# Reading an Interface: A Nanobody against UPF0102 Protein ENQ61_04885

The target chain ends in a tryptophan, a large, flat aromatic side chain that gives a binder something broad to cover. Around it lies a mixed surface of another aromatic, several acids and a few basic residues. The target is UPF0102 protein ENQ61_04885 from Chloroflexota, and the binder is a nanobody, a single antibody domain.

Every structure and every outcome below was computed; nothing was measured at the bench.

Target sequence: MANTKSTKHTPNKHHTGQRGETAAAAYLQANGYTIVGMNWRCKVGEIDIIARAADGLYVFVEVRTRESIDTAFESVTPHKREKMIRAAYAYADIHPDADENWRIDVIAVVLTLDQPIIQHVQDALDW

Starting binder sequence: DVQLVESGGGLVQPGGSLRLSCAASESVSSLGTLAWYRQGPGEQRELVAVIKRKGRTRYADSVKGRFTISRDNAKNMVYLLMSNLRPEDTAVYYCNRIDEGPWGQGTQVTVSS

Co-folded model of the target and the binder:
Amino acid sequence: MANTKSTKHTPNKHHTGQRGETAAAAYLQANGYTIVGMNWRCKVGEIDIIARAADGLYVFVEVRTRESIDTAFESVTPHKREKMIRAAYAYADIHPDADENWRIDVIAVVLTLDQPIIQHVQDALDW
Amino acid sequence: DVQLVESGGGLVQPGGSLRLSCAASESVSSLGTLAWYRQGPGEQRELVAVIKRKGRTRYADSVKGRFTISRDNAKNMVYLLMSNLRPEDTAVYYCNRIDEGPWGQGTQVTVSS
Repeated sequence: MANTKSTKHTPNKHHTGQRGETAAAAYLQANGYTIVGMNWRCKVGEIDIIARAADGLYVFVEVRTRESIDTAFESVTPHKREKMIRAAYAYADIHPDADENWRIDVIAVVLTLDQPIIQHVQDALDW
Repeated sequence: DVQLVESGGGLVQPGGSLRLSCAASESVSSLGTLAWYRQGPGEQRELVAVIKRKGRTRYADSVKGRFTISRDNAKNMVYLLMSNLRPEDTAVYYCNRIDEGPWGQGTQVTVSS
């Protein structure tokens, strides 16, 4: 089962993001979260990972894959924060289990040749 | 296909009050979560207040305790009551569904001594 990658040395942005999201999902599972869905989209935004904490709380996770933890967190702009909040409310409007029972987390991922470097910030927005 | 039209803005002195109105072209009770946003000079638009279908509200920290969002399903209206206004509240205010993209014209609020 061979997956032929591009012959260019520049990583595909889409491929790097998927590796970051896979790493974040594995981290969450290893830390007791259940993955409910990935890449959920609505008209106003998207949610990278939808997870449930052990206590049943919905956790909407934004994954930022960058060259360093600091640049990953810096990439969450005010505009991005608004879109994340709107997407969370949109999800909760059509999923009653999540209504009034969610938070938004950010996971920064740095891909390495070995183990990814991960930093998880719970309840990362001022909402 | 739902139109939300903002009104009620104006010029007000610091410490004053103002009520913004948002008229919906469809029944407000059939809409999900509704919100007020604002965009100050040279700034990005920010979410100010949220009201869910069942009436529960949330507020940005910068306006908590001073602003009140409400909905009147019988009149198809959403309101934002703003009290103790400050110069930093100066912005164009927008009403929208939380899950929709298009923005209306907004209503200008100017707080100036």

Residues are numbered sequentially along each chain, not by an antibody scheme. The tryptophan is the target's Trp127. In the starting model, the binder's Leu47, Val50 and Arg58 rest against it. Thr33, in CDR1, hydrogen-bonds to the target's Asp93. Lys52 and Arg56, in CDR2, face its acids Asp93, Asp99 and Glu100. In CDR3, Ile98 covers Arg86 and Tyr89, while the binder's own Glu100 pairs with Lys43. Framework residue Tyr37 adds contacts to Glu82 and Arg86.

Each variant is compared with the parent sequence, meaning the best design so far. A mutation enters the parent sequence only when its variant is predicted to bind better.

## G32D and T33A

The short version for G32D with T33A: likely much worse binding. The parent sequence is unchanged. In the parent, Gly32 only grazes the target's Asp93, while Thr33 bonds to it through both backbone and side chain. The model settles on no reliable placement for Asp32 or Ala33. One plausible factor is charge, since Asp32 would bring a second acid near Asp93, but the pair was not separated.

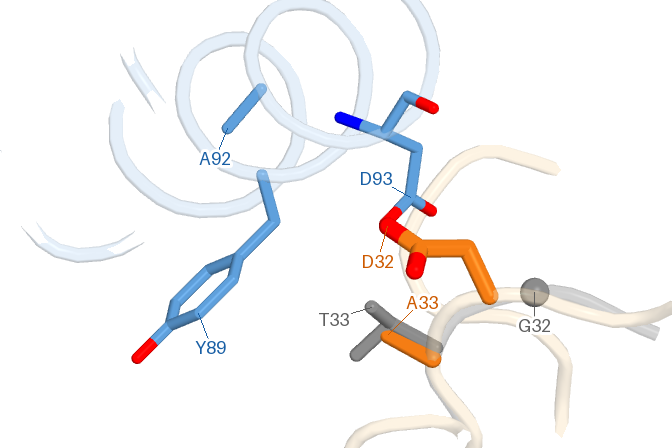
G32D and T33A laid onto the parent pose near the target's Tyr89, Ala92 and Asp93, with old side chains gray, new ones orange and target residues blue. The close-ups each come from a single predicted structure, whose polar contacts are dashed; the description keeps to bonds found in a majority of the models.

## N96R

Entry note: the N96R variant is predicted to bind the target less tightly than the parent sequence, which stays in place. Asn96, in CDR3, lies at the edge of the target's Arg86. Arg96 puts a second positive charge there, and repulsion probably contributes to the loss. Nearby, Tyr37 gives up its contacts with Arg86 and hydrogen-bonds to Glu82 instead. The binder's Glu100 loses its backbone bond to Arg86, though it now rests against Lys43. The binder's Asp99 also ends up near the target's Asp93, another pairing of like charges.

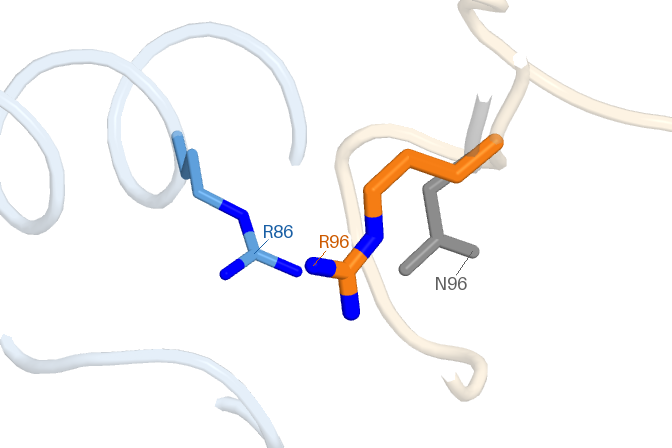
N96R beside the target's Arg86.

## R58K and I98T

From what the model says, R58K with I98T likely diminishes binding by a wide margin, so neither is carried forward. Arg58, in CDR2, rests against the target's Trp127, and its side chain hydrogen-bonds to that residue's backbone. Ile98 covers Arg86 and Tyr89 and makes a backbone bond to Arg86. Neither replacement is placed with confidence. Threonine is smaller and more polar than isoleucine, so it may cover Tyr89 less well, but this variant cannot say which mutation does the damage.

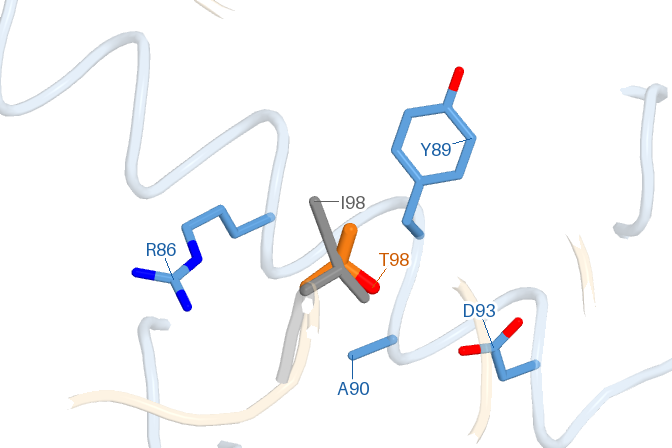
I98T near the target's Arg86, Tyr89, Ala90 and Asp93.

## R56N and I98L

Note re R56N with I98L: the pair is predicted to weaken affinity for the target severely, and the parent sequence stands. Arg56, in CDR2, forms a salt bridge with the target's Glu100. Asparagine carries no charge and could not replace that pairing, which may be part of the problem. Ile98 becomes leucine, equally greasy but branched differently. The model is unsure where either new side chain goes, and the two effects remain entangled.

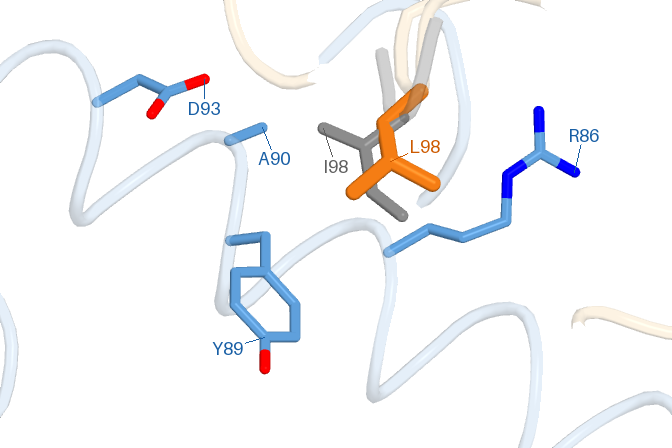
I98L near the target's Arg86, Tyr89, Ala90 and Asp93.

## G101P

Per the model, G101P probably impairs recognition of the target badly. It is not kept. Gly101, in CDR3, has only light contact with the target's Val44 and Arg86, so there is little in the parent interface to lose directly. Pro101 has no dependable position in the prediction, and the contacts do not explain why the drop is so large.

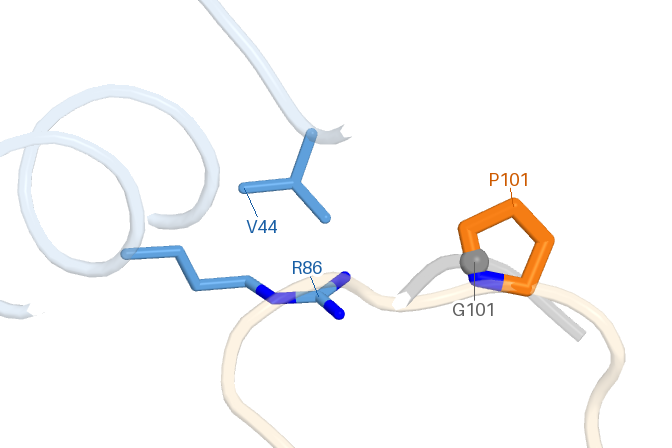
G101P laid onto the parent pose near the target's Val44 and Arg86.

## T33Y and K52L

Benchmarked against the parent sequence, the variant with T33Y and K52L ranks lower for predicted binding, and the parent is retained. This time the new contacts are visible. Tyr33 rests against Tyr89 and Asp93, and its side chain hydrogen-bonds to the backbone of Ala92 and to the target's Asp99. Leu52 still covers Tyr89 and the target's Glu100, but the salt bridges that Lys52 made with Asp93 and Asp99 are gone. An apolar side chain among these acids is a likely weakness. Elsewhere, Tyr37 loses its contacts with Glu82 and Arg86, while the binder's Glu100 gains a salt bridge to Arg86 and a contact with Val44. The two mutations cannot be judged separately.

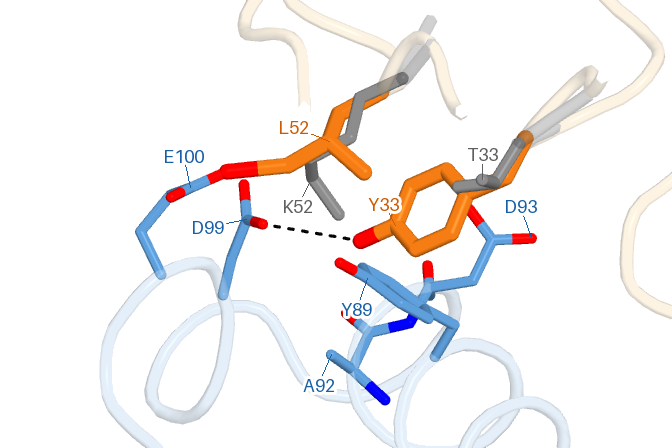
T33Y and K52L near the target's Tyr89, Ala92, Asp93, Asp99 and Glu100.

## I98Q and G101D

The short version for I98Q with G101D: likely much worse binding, with no change to the parent sequence. Ile98 gives the target's Tyr89 and Arg86 an apolar partner, whereas Gln98 is polar and probably suits the aromatic ring less well. Gly101, near Val44 and Arg86, becomes an acid. Neither new side chain has a trustworthy position, so the contribution of each stays open.

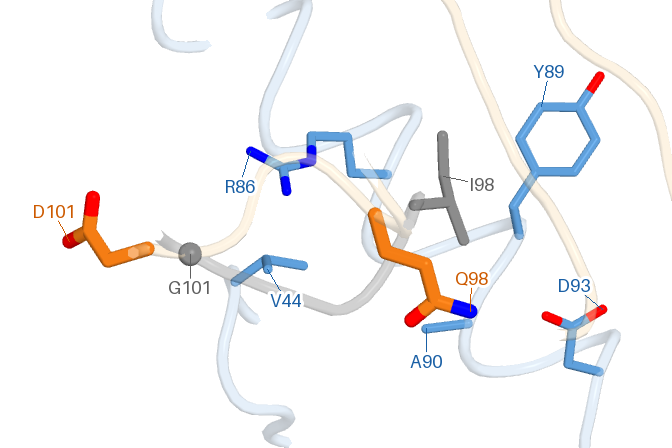
I98Q and G101D laid onto the parent pose near the target's Val44, Arg86, Tyr89, Ala90 and Asp93.

## N96T and E100P

Entry note: the variant with N96T and E100P is predicted to bind the target far less tightly than the parent sequence, which is kept. Asn96 makes only slight contact with Arg86. The binder's Glu100 does more, with a salt bridge to Lys43 and a backbone bond to Arg86. Proline has no charge to offer Lys43, a likely handicap. The model gives no firm placement for either replacement, and no variant here tests them apart.

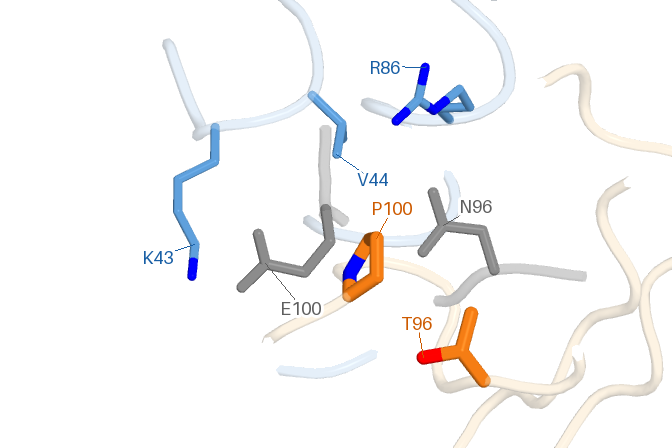
E100P and N96T near the target's Lys43, Val44 and Arg86.

## V50Y and G101F

From what the model says, V50Y with G101F likely diminishes binding greatly, and the parent sequence carries on as before. Val50, in CDR2, is a compact apolar residue resting against the target's Tyr89 and Trp127. Tyrosine is much larger and may not fit in the same space. Phe101 replaces a glycine that has little contact with Val44 and Arg86. Both new positions are uncertain, and the blame cannot be divided.

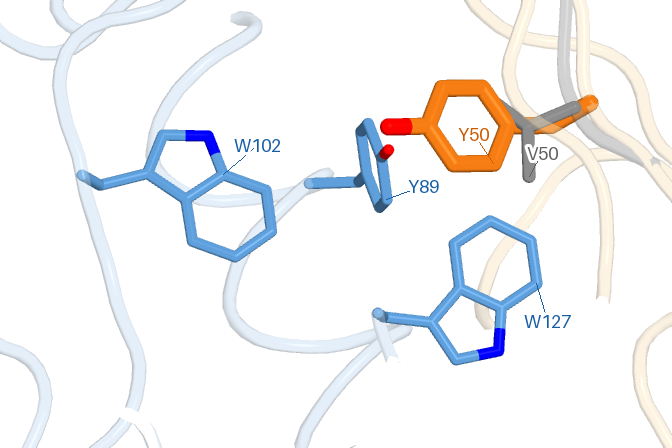
V50Y laid onto the parent pose near the target's Tyr89, Trp102 and Trp127.

## D99I

Note re D99I: it is predicted to weaken affinity for the target, though less drastically than the double variant just described. The parent sequence keeps its aspartate. The binder's Asp99, in CDR3, sits at the margin of the interface, lightly touching Lys43, Val44 and Ala90. Isoleucine removes a negative charge near the basic Lys43, which may account for some of the loss. Its own position is not predicted reliably.

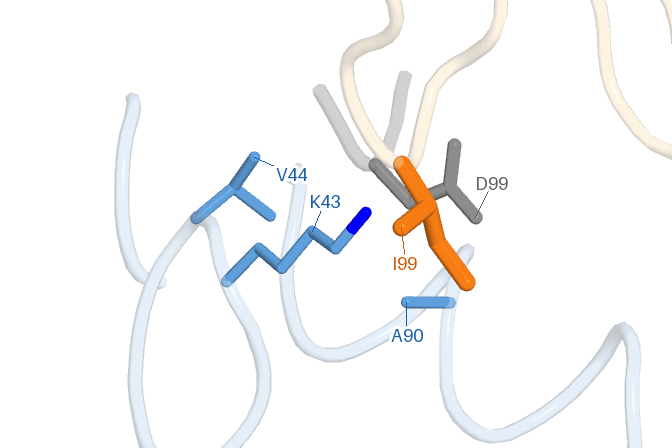
D99I near the target's Lys43, Val44 and Ala90.

## T33S

Per the model, T33S probably impairs recognition of the target, and Thr33 remains in the parent sequence. Ser33 keeps both hydrogen bonds to Asp93, one from its backbone and one from its side chain. The listed contacts therefore do not explain the result. What serine lacks is threonine's methyl group, and that small loss of apolar bulk may matter.

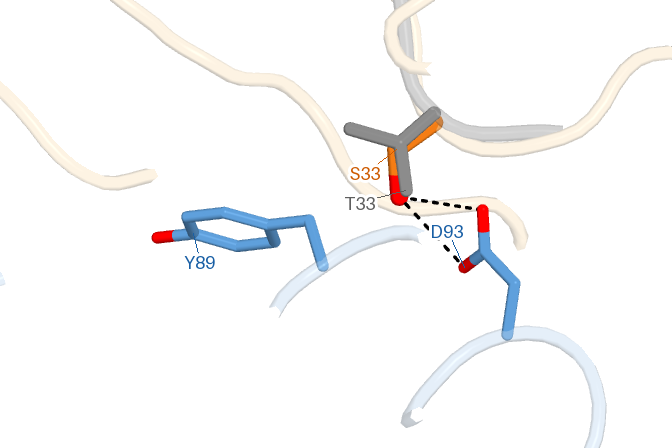
T33S near the target's Tyr89 and Asp93.

## I98Y and G101S

Benchmarked against the parent sequence, the variant with I98Y and G101S ranks far lower for predicted binding, and neither mutation is adopted. Tyr98 is aromatic, like the target's Tyr89 that Ile98 covers, but it is also considerably bulkier than isoleucine and may not fit. Ser101 is a modest change at a lightly contacting position. Neither is placed with confidence, and their effects are not separated.

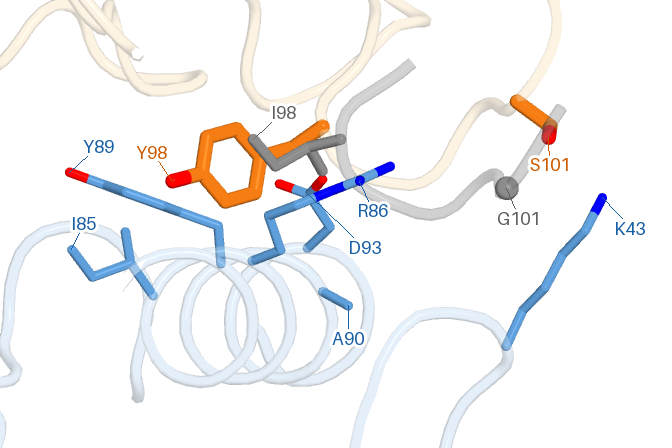
I98Y and G101S near the target's Lys43, Ile85, Arg86, Tyr89, Ala90 and Asp93.

## I98L and E100Y

The short version for I98L with E100Y: likely much worse binding, so the parent sequence is still the starting binder. Leucine again replaces the isoleucine over Arg86 and Tyr89. Tyr100 replaces the binder's glutamate, whose negative charge pairs with Lys43. A neutral tyrosine cannot form that salt bridge, one probable cost. The model commits to no position for either, and the pair leaves their shares unresolved.

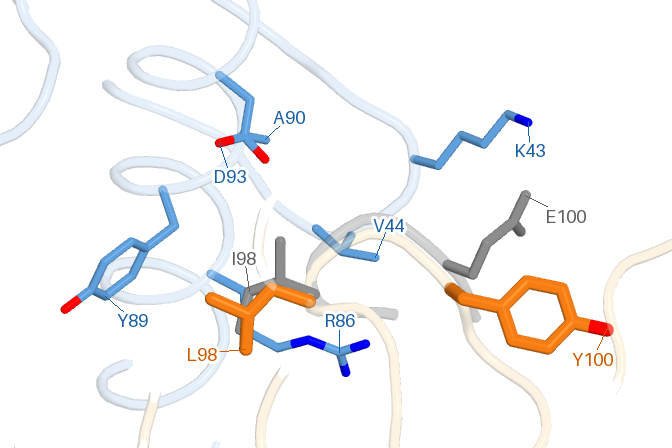
I98L and E100Y near the target's Lys43, Val44, Arg86, Tyr89, Ala90 and Asp93.

## R56K and R58K

Entry note: the variant with R56K and R58K is predicted to bind the target more tightly than the parent sequence, and it becomes the new parent. Lys56 keeps the salt bridge and close contact with the target's Glu100. Lys58 keeps its place against Trp127 and its side-chain bond to that residue's backbone. Retained positive charge plausibly explains why the swaps are tolerated, but not why they help. The one new feature, the binder's Asp61 near the target's Asp126, pairs like charges and offers no explanation either.

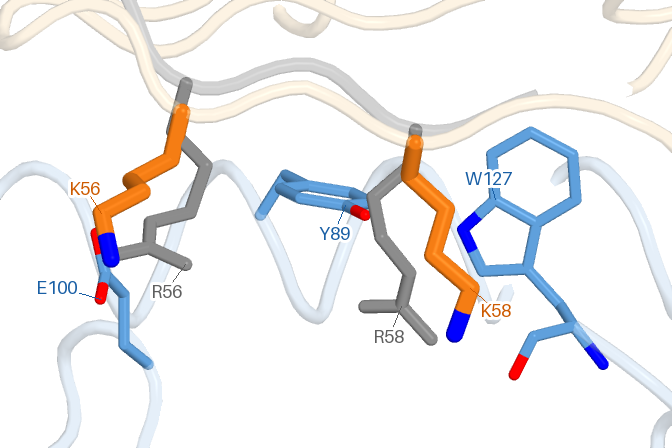
R58K and R56K near the target's Tyr89, Glu100 and Trp127.

## G101D

From what the model says, G101D likely enhances binding, and it joins the two lysines in the parent sequence. Gly101 had little more than a brush with Arg86. Asp101 forms a salt bridge with it, and this pairing of opposite charges is a reasonable explanation for the gain. Framework residue Arg45 also picks up a salt bridge with Glu82, although it now lies near the like-charged Arg86.

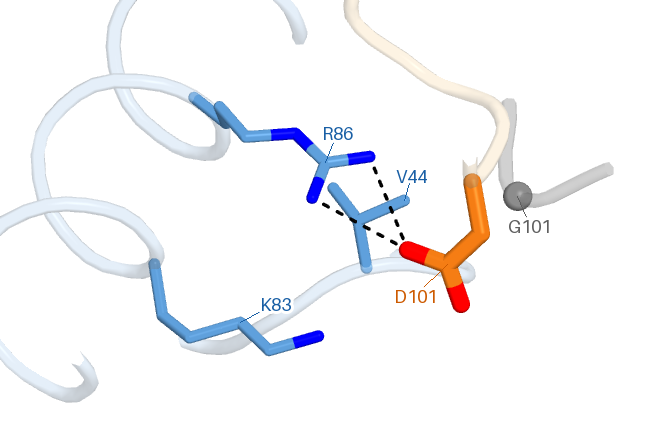
G101D near the target's Val44, Lys83 and Arg86.

## I98E

Note re I98E: it is predicted to weaken affinity for the target severely, and Ile98 stays in the parent sequence. Here the position is tested alone. Glutamate could in principle attract Arg86, yet it also puts a charged group where an apolar one covered Tyr89, and that probably costs more. The model finds no dependable placement for it.

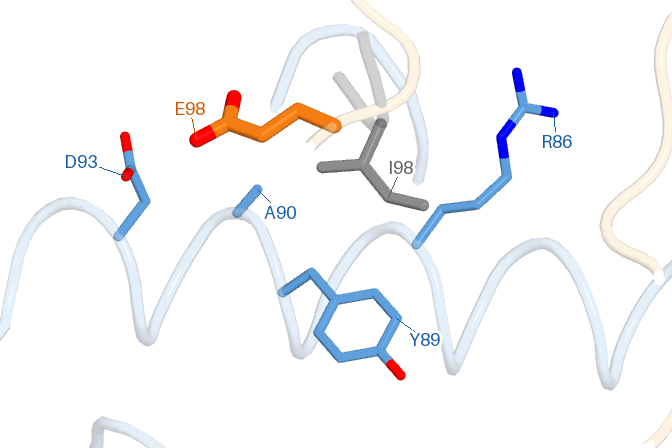
I98E near the target's Arg86, Tyr89, Ala90 and Asp93.

## T33I and Y59I

Per the model, T33I with Y59I probably impairs recognition of the target, and the parent sequence is unchanged. Ile33 touches more of the surface, reaching Tyr89, Ala92, Asp93 and Asp99, and it keeps the backbone bond to Asp93. Its apolar side chain cannot replace threonine's hydrogen bond to that acid, a likely drawback. Residue 59, in CDR2, grazes Trp127 before and after. Arg45 and Leu47 gain backbone bonds to Arg86 and Glu82 respectively, and Leu47 also reaches Tyr89, but Tyr37 loses its contacts with Glu82 and Arg86. The shares of the two mutations are unknown.

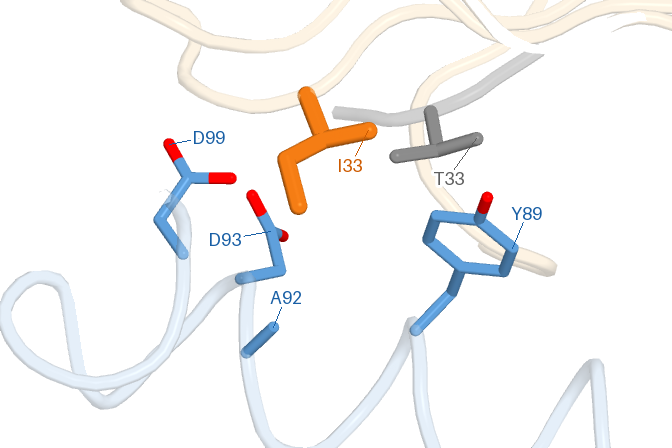
T33I near the target's Tyr89, Ala92, Asp93 and Asp99.

## V28I and K52Q

Benchmarked against the parent sequence, the variant with V28I and K52Q ranks higher for predicted binding, and both mutations are carried forward. Residue 28, in CDR1, has no steady contact with the target in either form. Gln52 still rests against Tyr89 and the target's Glu100, but gives up the salt bridge that Lys52 made with Asp99. Lys54 now makes that salt bridge, and its backbone bonds to Glu100. The side chain of Lys56 bonds to the backbone of Glu100 as well. Against this, Tyr37 no longer touches Glu82, and Lys58 loses its bond to Trp127's backbone. The neighboring lysines may compensate for the lost charge, but the gain cannot be assigned to either mutation.

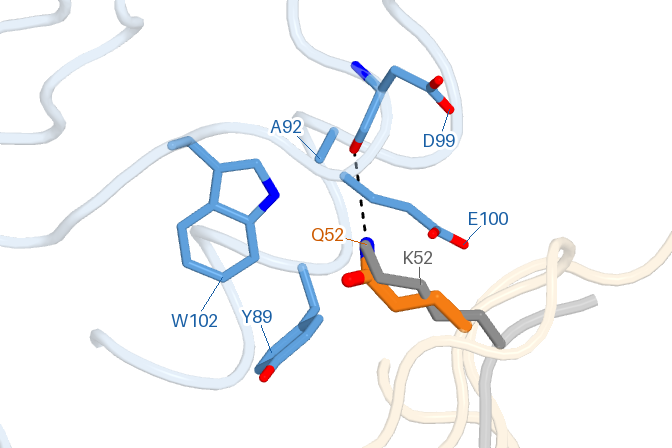
K52Q near the target's Tyr89, Ala92, Asp99, Glu100 and Trp102.

## The final design

This last variant is the best of the series. It carries V28I, K52Q, R56K, R58K and G101D, and is predicted to bind far better than the starting sequence.

Final binder sequence: DVQLVESGGGLVQPGGSLRLSCAASESISSLGTLAWYRQGPGEQRELVAVIQRKGKTKYADSVKGRFTISRDNAKNMVYLLMSNLRPEDTAVYYCNRIDEDPWGQGTQVTVSS

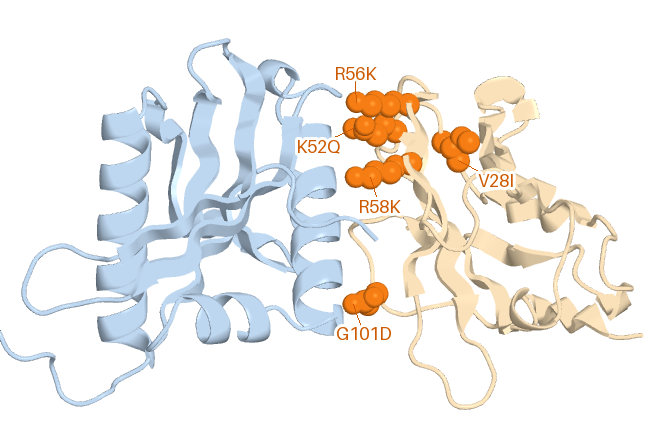
The whole final complex, with the target pale blue, the binder pale orange and the side chains that differ from the start shown as orange spheres.

## What this target wants from a binder

The predictions favor an apolar center with charges matched around it. At the center, Ile98 meets Tyr89 and Arg86. Threonine, leucine, glutamine, tyrosine and glutamate all fare far worse there; only glutamate was tested alone, but the pattern is consistent. Keep isoleucine. Val50 and Leu47 cover Trp127, and a compact apolar residue looks safest at position 50, though its one replacement came with a second mutation.

Position 33 favors threonine, which bonds to Asp93. Serine alone loses ground despite keeping those bonds, and alanine, tyrosine and isoleucine lose in paired variants.

Facing the target's Asp99 and Glu100, CDR2 favors positive charge, with lysine at 54 and 56. Lysine also serves at 58, beside Trp127. Position 52 accepts polar glutamine when lysines stand nearby, while leucine there belonged to a losing pair.

Facing Lys43 and Arg86, CDR3 favors acids: glutamate at 100, and aspartate at 101, where a single mutation supports it. Proline at 101 is predicted to be harmful. Avoid adding positive charge beside Arg86, as N96R does, and be wary of new acids near Asp93.